The target is a transketolase C-terminal domain-containing protein from Lactobacillus.

Target sequence: MKTNYDVKLGSKVAIIGVRDFYQLGEKVRKLLKKHDINATLINPKYVAHLDTETLTSLMANHELVVTLEDNTLESGFGEKIASYYGPNNMKVRNYGEKKEYTDNESVESIYKRNHLLLNQIFNDIIKIIK

Starting minibinder: DPGLTRPERIRRLERRLARLLRLFKRAARRGDDRRADRLARAAIRTGIALNAAQGGNPENEIVLTLSN

Co-folded model of the target and the binder:
């Protein structure tokens, strides 16, 4: 796999998905599109260093940034983005996964307890922007 | 810019975006990663502005291919 993920540009909601969670972000974006919300989807490589110009540009027509990261939320990528937007009128919702060893737990169960199921994320977004 | 109509802003942004993507692809082929990153970020910002000028219509998806 040699290419970065495409950047898909929209409005209202920006989804920033880290590595394997970029595919989860694509699924969330597709579901939002069926409900007439054309969300932005960005690979965080382009915002990983808190590129303030890009984050500021999103405020022109977005009201929510969603982060999906494959690590704990504490001191993570999403918290840094929330801190940047803090004095501004941009909502931030961060999703993360604890790396826990679980021999017998299904992927679905792990995602459910971390609030990472597609419908969980979608429902959260709809509540925030309505 | 003062004096630009909405269609004129859209055309200007479209031309700028096309140029940035060409420059990005050239920098990426040369292995100039620092320049490619700067150009990719500029293209994303220009695309955000273009989408805003077009009203954010779900039927007018803007996709930026940022691969080498």
């Amino acid at each position: 796999m040699k290419t970065n993920y495409d950047v898909k540009l929209g409005s209202k909601v920006a989804i920033i998905g880290v590595r394997d969670f970029y595919q989860l972000g694509e699924k969330v974006r597709k579901l939002l599109k069926k409900h007439d919300i054309n969300a932005t989807l960005i690979n965080p490589k382009y915002v990983a260093h808190l590129d303030t110009e890009t984050l500021t540009s999103l405020m022109a027509n977005h009201e929510l940034v969603v982060t999906l990261e494959d690590n704990t939320l504490e001191s993570g990528f999403g918290e840094k983005i929330a801190s940047y937007y803090g004095p501004n009128n941009m909502k931030v919702r961060n999703y993360g996964e604890k790396k826990e060893y679980t021999d017998n737990e299904s992927v679905e169960s792990i995602y459910k307890r971390n609030h990472l199921l597609l419908n969980q994320i979608f429902n959260d977004i709809i509540k925030i922007i309505k | 810019d003062p004096g630009l109509t909405r269609p004129e802003r859209i055309r200007r942004l479209e031309r700028r975006l096309a140029r940035l993507l060409r420059l990005f692809k050239r920098a990426a082929r040369r292995g100039d990663d620092r320049r490619a990153d700067r150009l990719a970020r500029a293209a994303i910002r220009t695309g955000i502005a273009l989408n805003a000028a077009q009203g954010g219509n779900p039927e007018n998806e803007i996709v930026l291919t940022l691969s080498n």

All structures and binding outcomes here are computed predictions, with no experiments behind them.

## Candidate 1

The binder gets leucine in place of Ala52, which rests against target Asn61, and lysine in place of Glu61, which forms salt bridges with target Arg29 and Lys33. The way I see it, the pair is a large predicted loss for binding.

No reliable complex emerges. Charge repulsion or crowding by leucine could be responsible. The starting design remains the template, the best design so far.

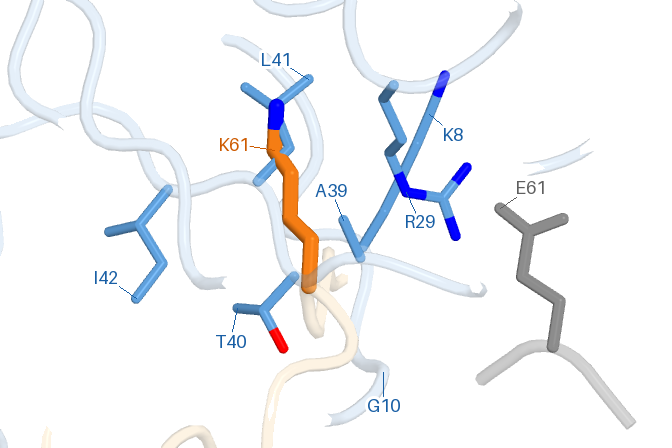
Lysine in place of Glu61, overlaid on the template's pose with target Lys8 and Arg29 (old side chain gray, new orange, target blue). These views use one predicted model apiece and draw its polar contacts as dashes; the text follows the consensus of the predictions, so the two can differ.

## Candidate 2

Leucine goes in place of Asn51, a second-helix residue that hydrogen-bonds to the backbone of target Gly10. This replacement within the binding region is predicted to strongly favor binding.

Leu51 lies against target Leu9 and Gly10, suggesting that nonpolar contact is worth more here than the hydrogen bond. This becomes the template.

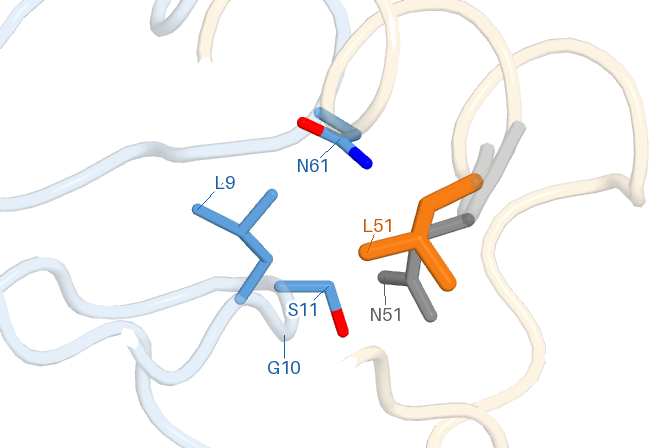
Leucine in place of Asn51, beside target Leu9 and Gly10.

## Candidate 3

Alanine goes in place of Arg41, which pairs with target Asp51, and phenylalanine in place of Asn60, which grazes target Leu9, Gly10 and Asn38. Once both are introduced, the modelled interaction weakens.

Neither newcomer makes much contact. The missing salt bridge is a plausible cause, though phenylalanine may contribute.

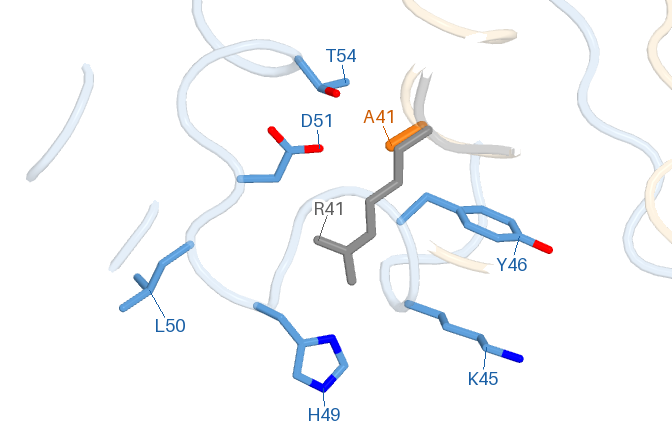
Alanine in place of Arg41, near target Tyr46, Asp51 and Thr54.

## Candidate 4

The binder's strand takes methionine in place of Leu64, which pairs backbones with target Val7 and touches target Leu9, and tyrosine in place of Asn68, which skims the target's N-terminus. The change is predicted to be neutral for binding.

Met64 keeps leucine's contacts, while Tyr68 pairs backbones with target Thr3 and meets target Tyr5. Losses elsewhere, including binder Ile44 against target Tyr46, may offset this.

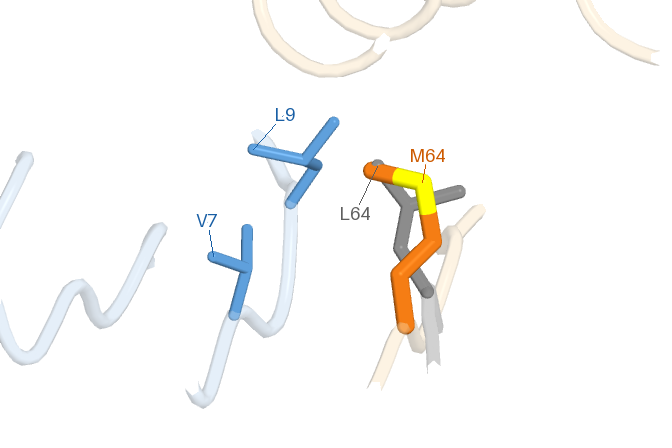
Methionine in place of Leu64, beside target Val7 and Leu9.

## Candidate 5

Alanine goes in place of Glu59, a loop residue whose backbone hydrogen-bonds to target Asn38. It seems from the prediction that this variant binds about as strongly as the template.

The bond survives, probably because it does not need the glutamate side chain.

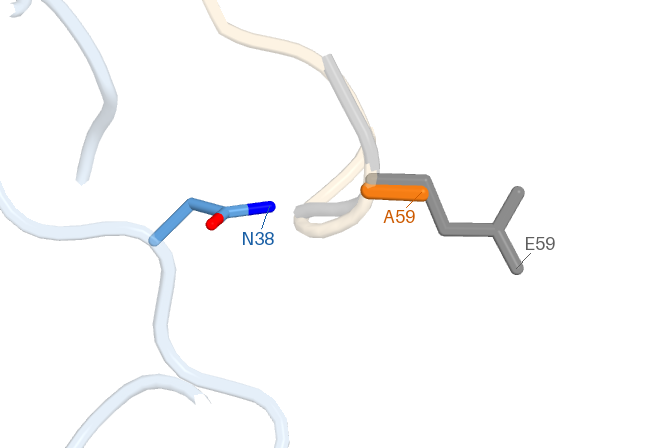
Alanine in place of Glu59, beside target Asn38.

## Candidate 6

Glutamine goes in place of Leu23, which has no lasting target contact, and tyrosine in place of Asn68, at the fringe of the target's N-terminus. On evaluation, this binder is expected to bind about as strongly as the template.

Tyr68 hydrogen-bonds to target Lys45, but binder Leu66 stops packing against target Tyr46, perhaps an even trade.

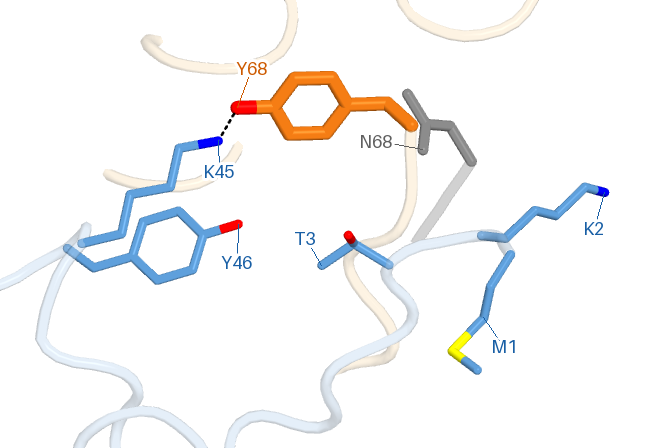
Tyrosine in place of Asn68, near target Thr3, Lys45 and Tyr46.

## Candidate 7

Tyrosine goes in place of Leu64, the strand partner of target Val7 and Leu9. As I read the prediction, this is a non-event for binding.

Tyr64 keeps those contacts and adds packing against target Val7, which binder Ile44 gives up. The ring may simply redistribute contact.

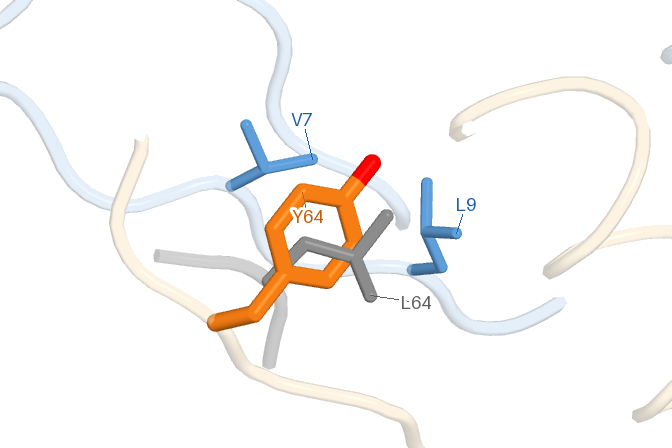
Tyrosine in place of Leu64, beside target Val7 and Leu9.

## Candidate 8

Methionine goes in place of Gly47, which just reaches target Leu9, and tryptophan in place of Leu64, which leans on that same leucine. Together, these replacements in the binding region strongly disfavor predicted binding.

The binder cannot be placed with confidence. Two larger side chains may overcrowd one spot, though either might be enough alone.

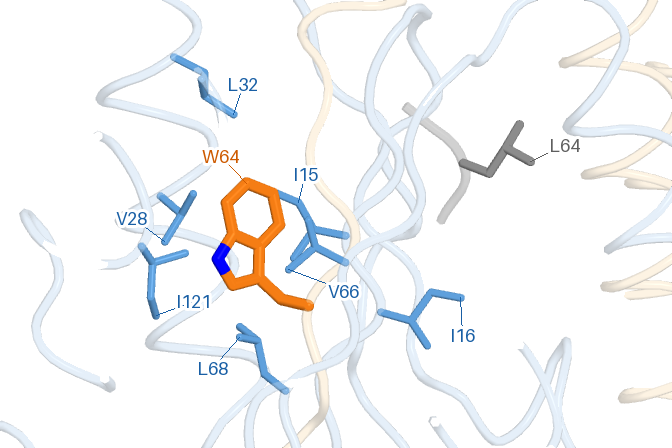
Tryptophan in place of Leu64, overlaid on the template's pose with target Ile15, Val28 and Leu32.

## Candidate 9

Leucine goes in place of Phe24, a first-helix residue without steady target contact, and tyrosine in place of Asn68, which brushes the target's N-terminus. Once they are introduced, the predicted interaction strengthens.

Tyr68 pairs backbones with target Thr3, rests on target Tyr5 and hydrogen-bonds to target Lys45 and Tyr46. Binder Asp37 gains a salt bridge to target Lys45, and binder Leu66 pairs backbones with target Tyr5. Since earlier Tyr68 combinations were neutral, Leu24 may help indirectly from outside the interface. Both enter the template.

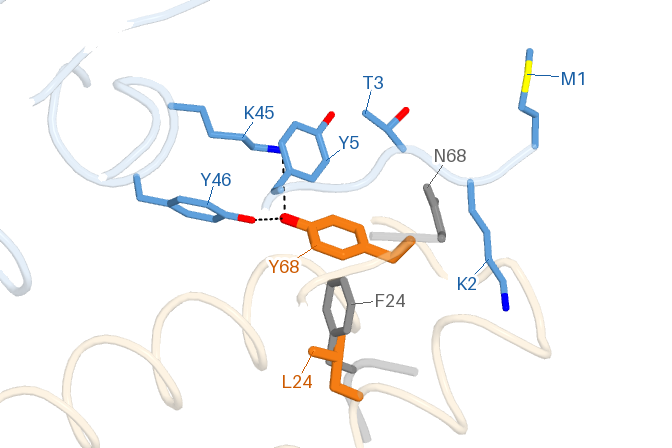
Tyrosine in place of Asn68 and leucine in place of Phe24, with target Thr3, Tyr5, Lys45 and Tyr46.

## Candidate 10

Asparagine returns in place of both Leu51, which covers target Leu9 and Gly10, and Tyr68, which engages target Thr3, Tyr5, Lys45 and Tyr46. The change badly hurts predicted binding.

Asn51 regains its bond to target Gly10, but Asn68 hardly reaches the target. Losing packing at two sites probably explains the drop.

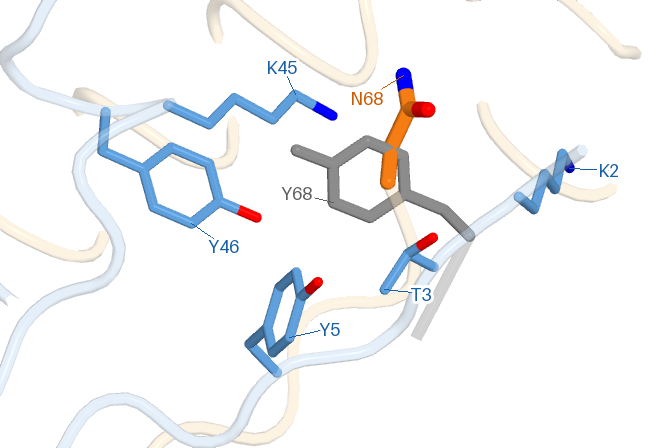
Asparagine in place of Tyr68, near target Thr3, Tyr5, Lys45 and Tyr46.

## Candidate 11

Alanine goes in place of Glu59, now only grazing target Asn38, and methionine in place of Leu64, alongside target Val7 and Leu9. It seems that this variant binds more strongly than the template in the model.

Met64 packs against both target residues, and binder Thr65 and Ser67 gain hydrogen bonds to target Asp6 and Asn4, respectively. The strand may sit better, although both replacements appeared in neutral candidates earlier, so context seems to matter. Both join the template.

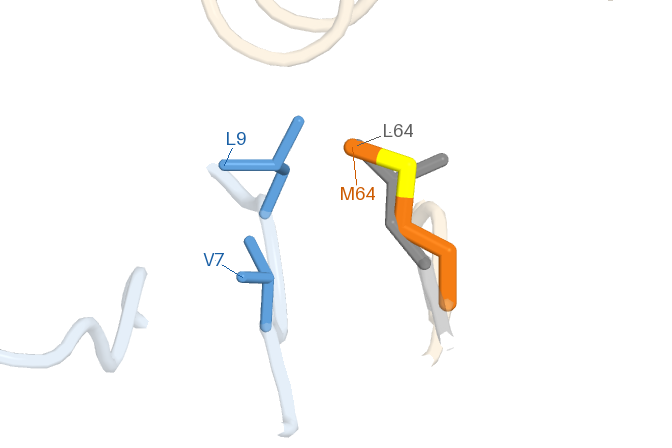
Methionine in place of Leu64, beside target Val7 and Leu9.

## Candidate 12

Glutamine goes in place of Ala28, which skims target Lys2, and lysine in place of Arg45, which lies across target Glu53 and Thr54 and salt-bridges the former. On evaluation, this binder is predicted to bind far more weakly than the template.

Binder Lys45 keeps the bridge but loses the packing, and Gln28 makes no steady contact. Arginine's shape may matter beyond its charge, though the two replacements cannot be separated.

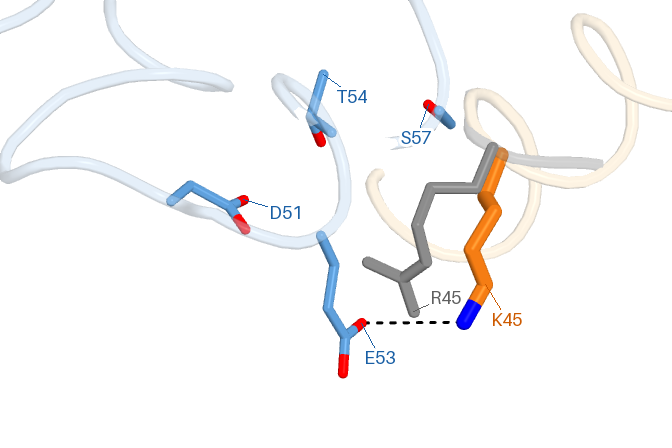
Lysine in place of Arg45, near target Glu53 and Thr54.

## Candidate 13

Alanine goes in place of Pro7, which has no stable target contact, and aspartate in place of Asn60, loosely touching target Leu9, Gly10 and Asn38. The way I see it, this is a large loss for computed binding.

The contacts are essentially unchanged and do not explain it.

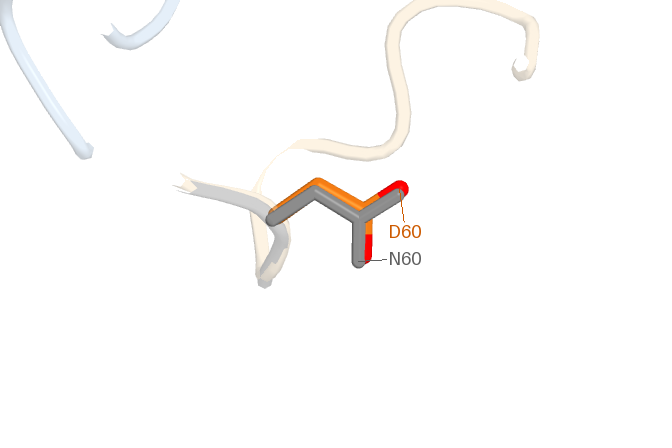
Aspartate in place of Asn60, with no target residue close enough to draw.

## Candidate 14

Valine goes in place of Met64, which nestles against target Val7 and Leu9. This replacement within the binding region is predicted to strongly disfavor binding.

Val64 keeps its backbone bond but loses the packing, and the neighboring strand bonds rearrange. Valine is probably too short to reach target Leu9 as leucine, methionine and tyrosine do.

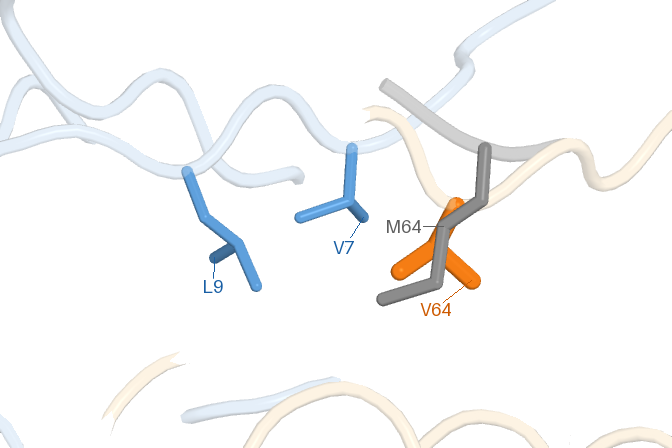
Valine in place of Met64, near target Val7 and Leu9.

## Candidate 15

Aspartate goes in place of Arg45, the salt-bridge partner of target Glu53, and phenylalanine in place of Gly56, which brushes target Ser11. Once both are introduced, the predicted interaction weakens sharply.

There is no trustworthy pose to inspect. Aspartate could repel target Glu53, and phenylalanine could strain the binder's loop.

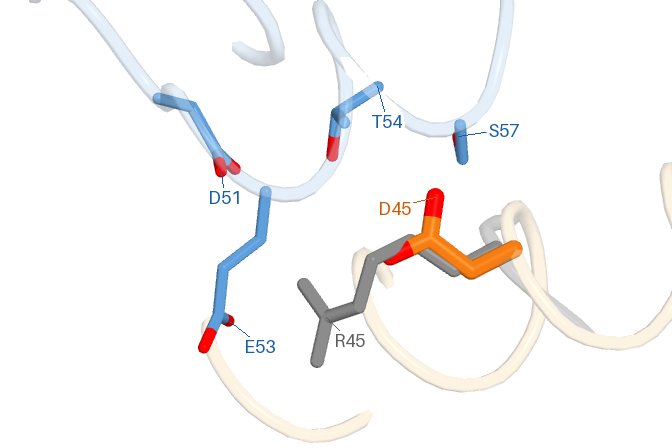
Aspartate in place of Arg45, overlaid on the template's pose with target Asp51, Glu53 and Thr54.

## Candidate 16

Glycine goes in place of Ala52, which touches target Asn61, and alanine in place of Pro58, whose backbone bonds to target Asn38. The change greatly hurts modelled binding.

No convincing arrangement is found. Both replacements add backbone freedom, which may loosen the helix and the following loop.

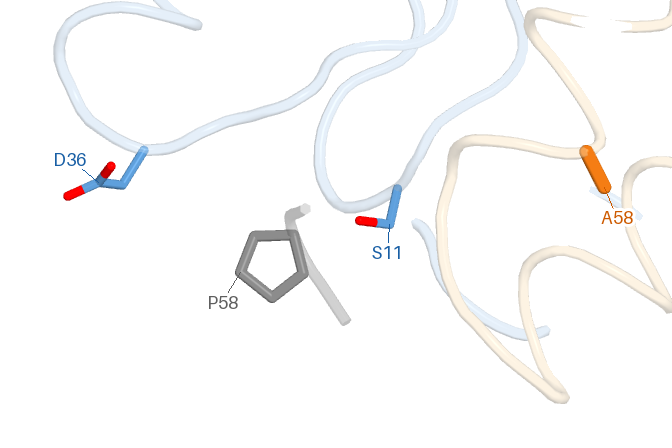
Alanine in place of Pro58, overlaid on the template's pose with target Ser11 and Asp36.

## Candidate 17

Tyrosine goes in place of Ile48, tucked against target Leu9, Ser57 and Leu58, and asparagine in place of Leu51, beside target Leu9 and Gly10. It seems from the prediction that this variant binds far less strongly than the template.

Its position on the target is uncertain. Asn51 was already less favorable than leucine, and tyrosine may be too bulky for isoleucine's space.

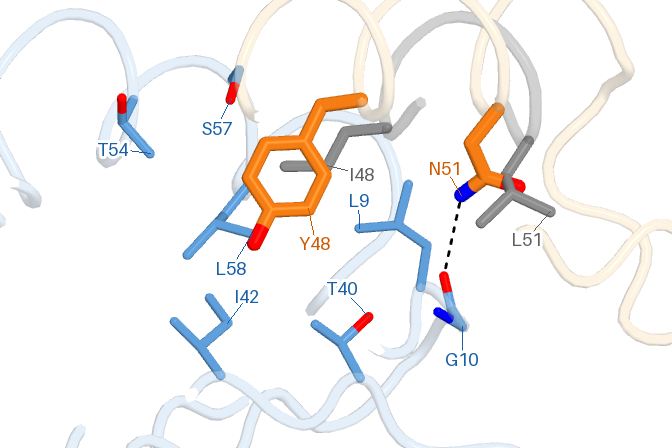
Tyrosine in place of Ile48 and asparagine in place of Leu51, with target Leu9, Gly10, Ser57 and Leu58.

## Candidate 18

Serine goes in place of Ala40, which sits against target Tyr46. On evaluation, this binder is expected to bind much more weakly than the template.

Ser40 still touches the tyrosine, but binder Asp37 loses its salt bridge and binder Ser67 its bond to target Asn4. A hydroxyl may be poorly accommodated here, disturbing other contacts.

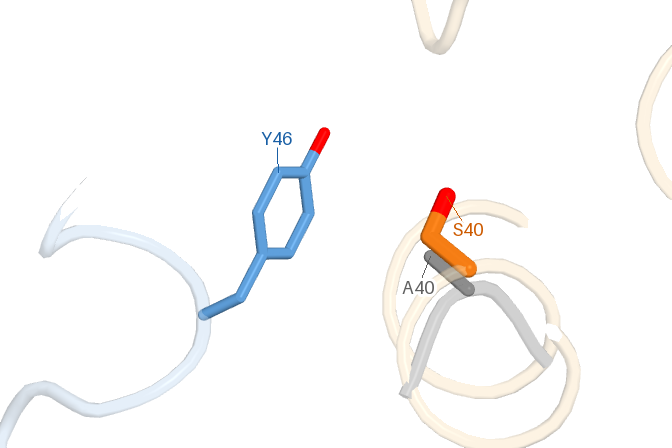
Serine in place of Ala40, beside target Tyr46.

## Candidate 19

Asparagine goes in place of Leu51 and valine in place of Met64, two residues that press against target Leu9. To my eye, the pair is a large predicted loss for binding.

Both newcomers hydrogen-bond to the target's backbone, but neither packs against the target. As with the single replacements, those bonds appear insufficient without nonpolar contact.

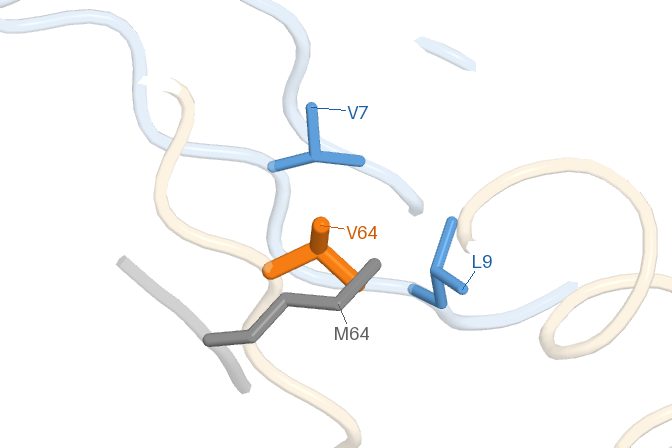
Valine in place of Met64, near target Val7 and Leu9.

## The final design

Candidate 11 is the overall best, with a confident modelled interface and far better predicted binding than the start. It carries the replacements Leu24, Leu51, Ala59, Met64 and Tyr68.

Final sequence: DPGLTRPERIRRLERRLARLLRLLKRAARRGDDRRADRLARAAIRTGIALLAAQGGNPANEIVMTLSY

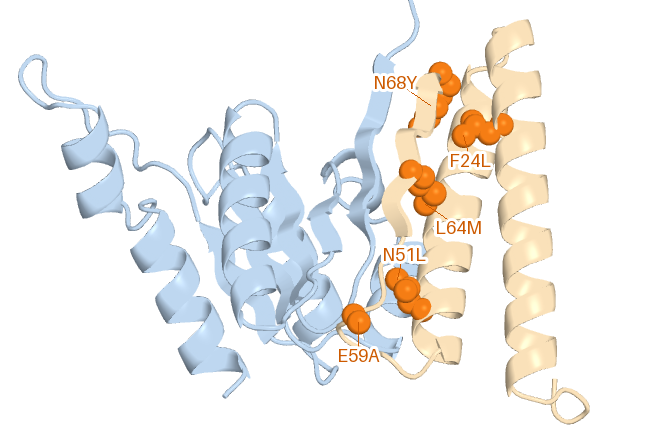
The whole final complex, with the target pale blue, the binder pale orange and side chains that differ from the start as orange spheres.

## What this target wants

The predictions favor a binder that lays a strand along the target's N-terminal strand and sets a helix beside it. Binder positions 62, 64, 66 and 68 pair backbones with target Leu9, Val7, Tyr5 and Thr3. Position 64 needs a side chain long enough to reach target Leu9, such as methionine. Tyrosine at 68 can link several target residues, though its predicted gain appears only together with binder Leu24.

On the helix, the models favor nonpolar residues: small Ala40 against target Tyr46, Ile44 against target Val7 and Tyr46, and Ile48 and Leu51 around target Leu9. Leu51 is the clearest single gain. Salt bridges flank this patch, joining binder Asp37, Arg41 and Arg45 to target Lys45, Asp51 and Glu53, respectively, and binder Glu61 to target Arg29 and Lys33.

The predictions argue most directly against serine at binder position 40, asparagine at 51 and valine at 64. Paired replacements also suggest caution about replacing the interface arginines, reversing charges, crowding target Leu9 or loosening the turn from helix to strand.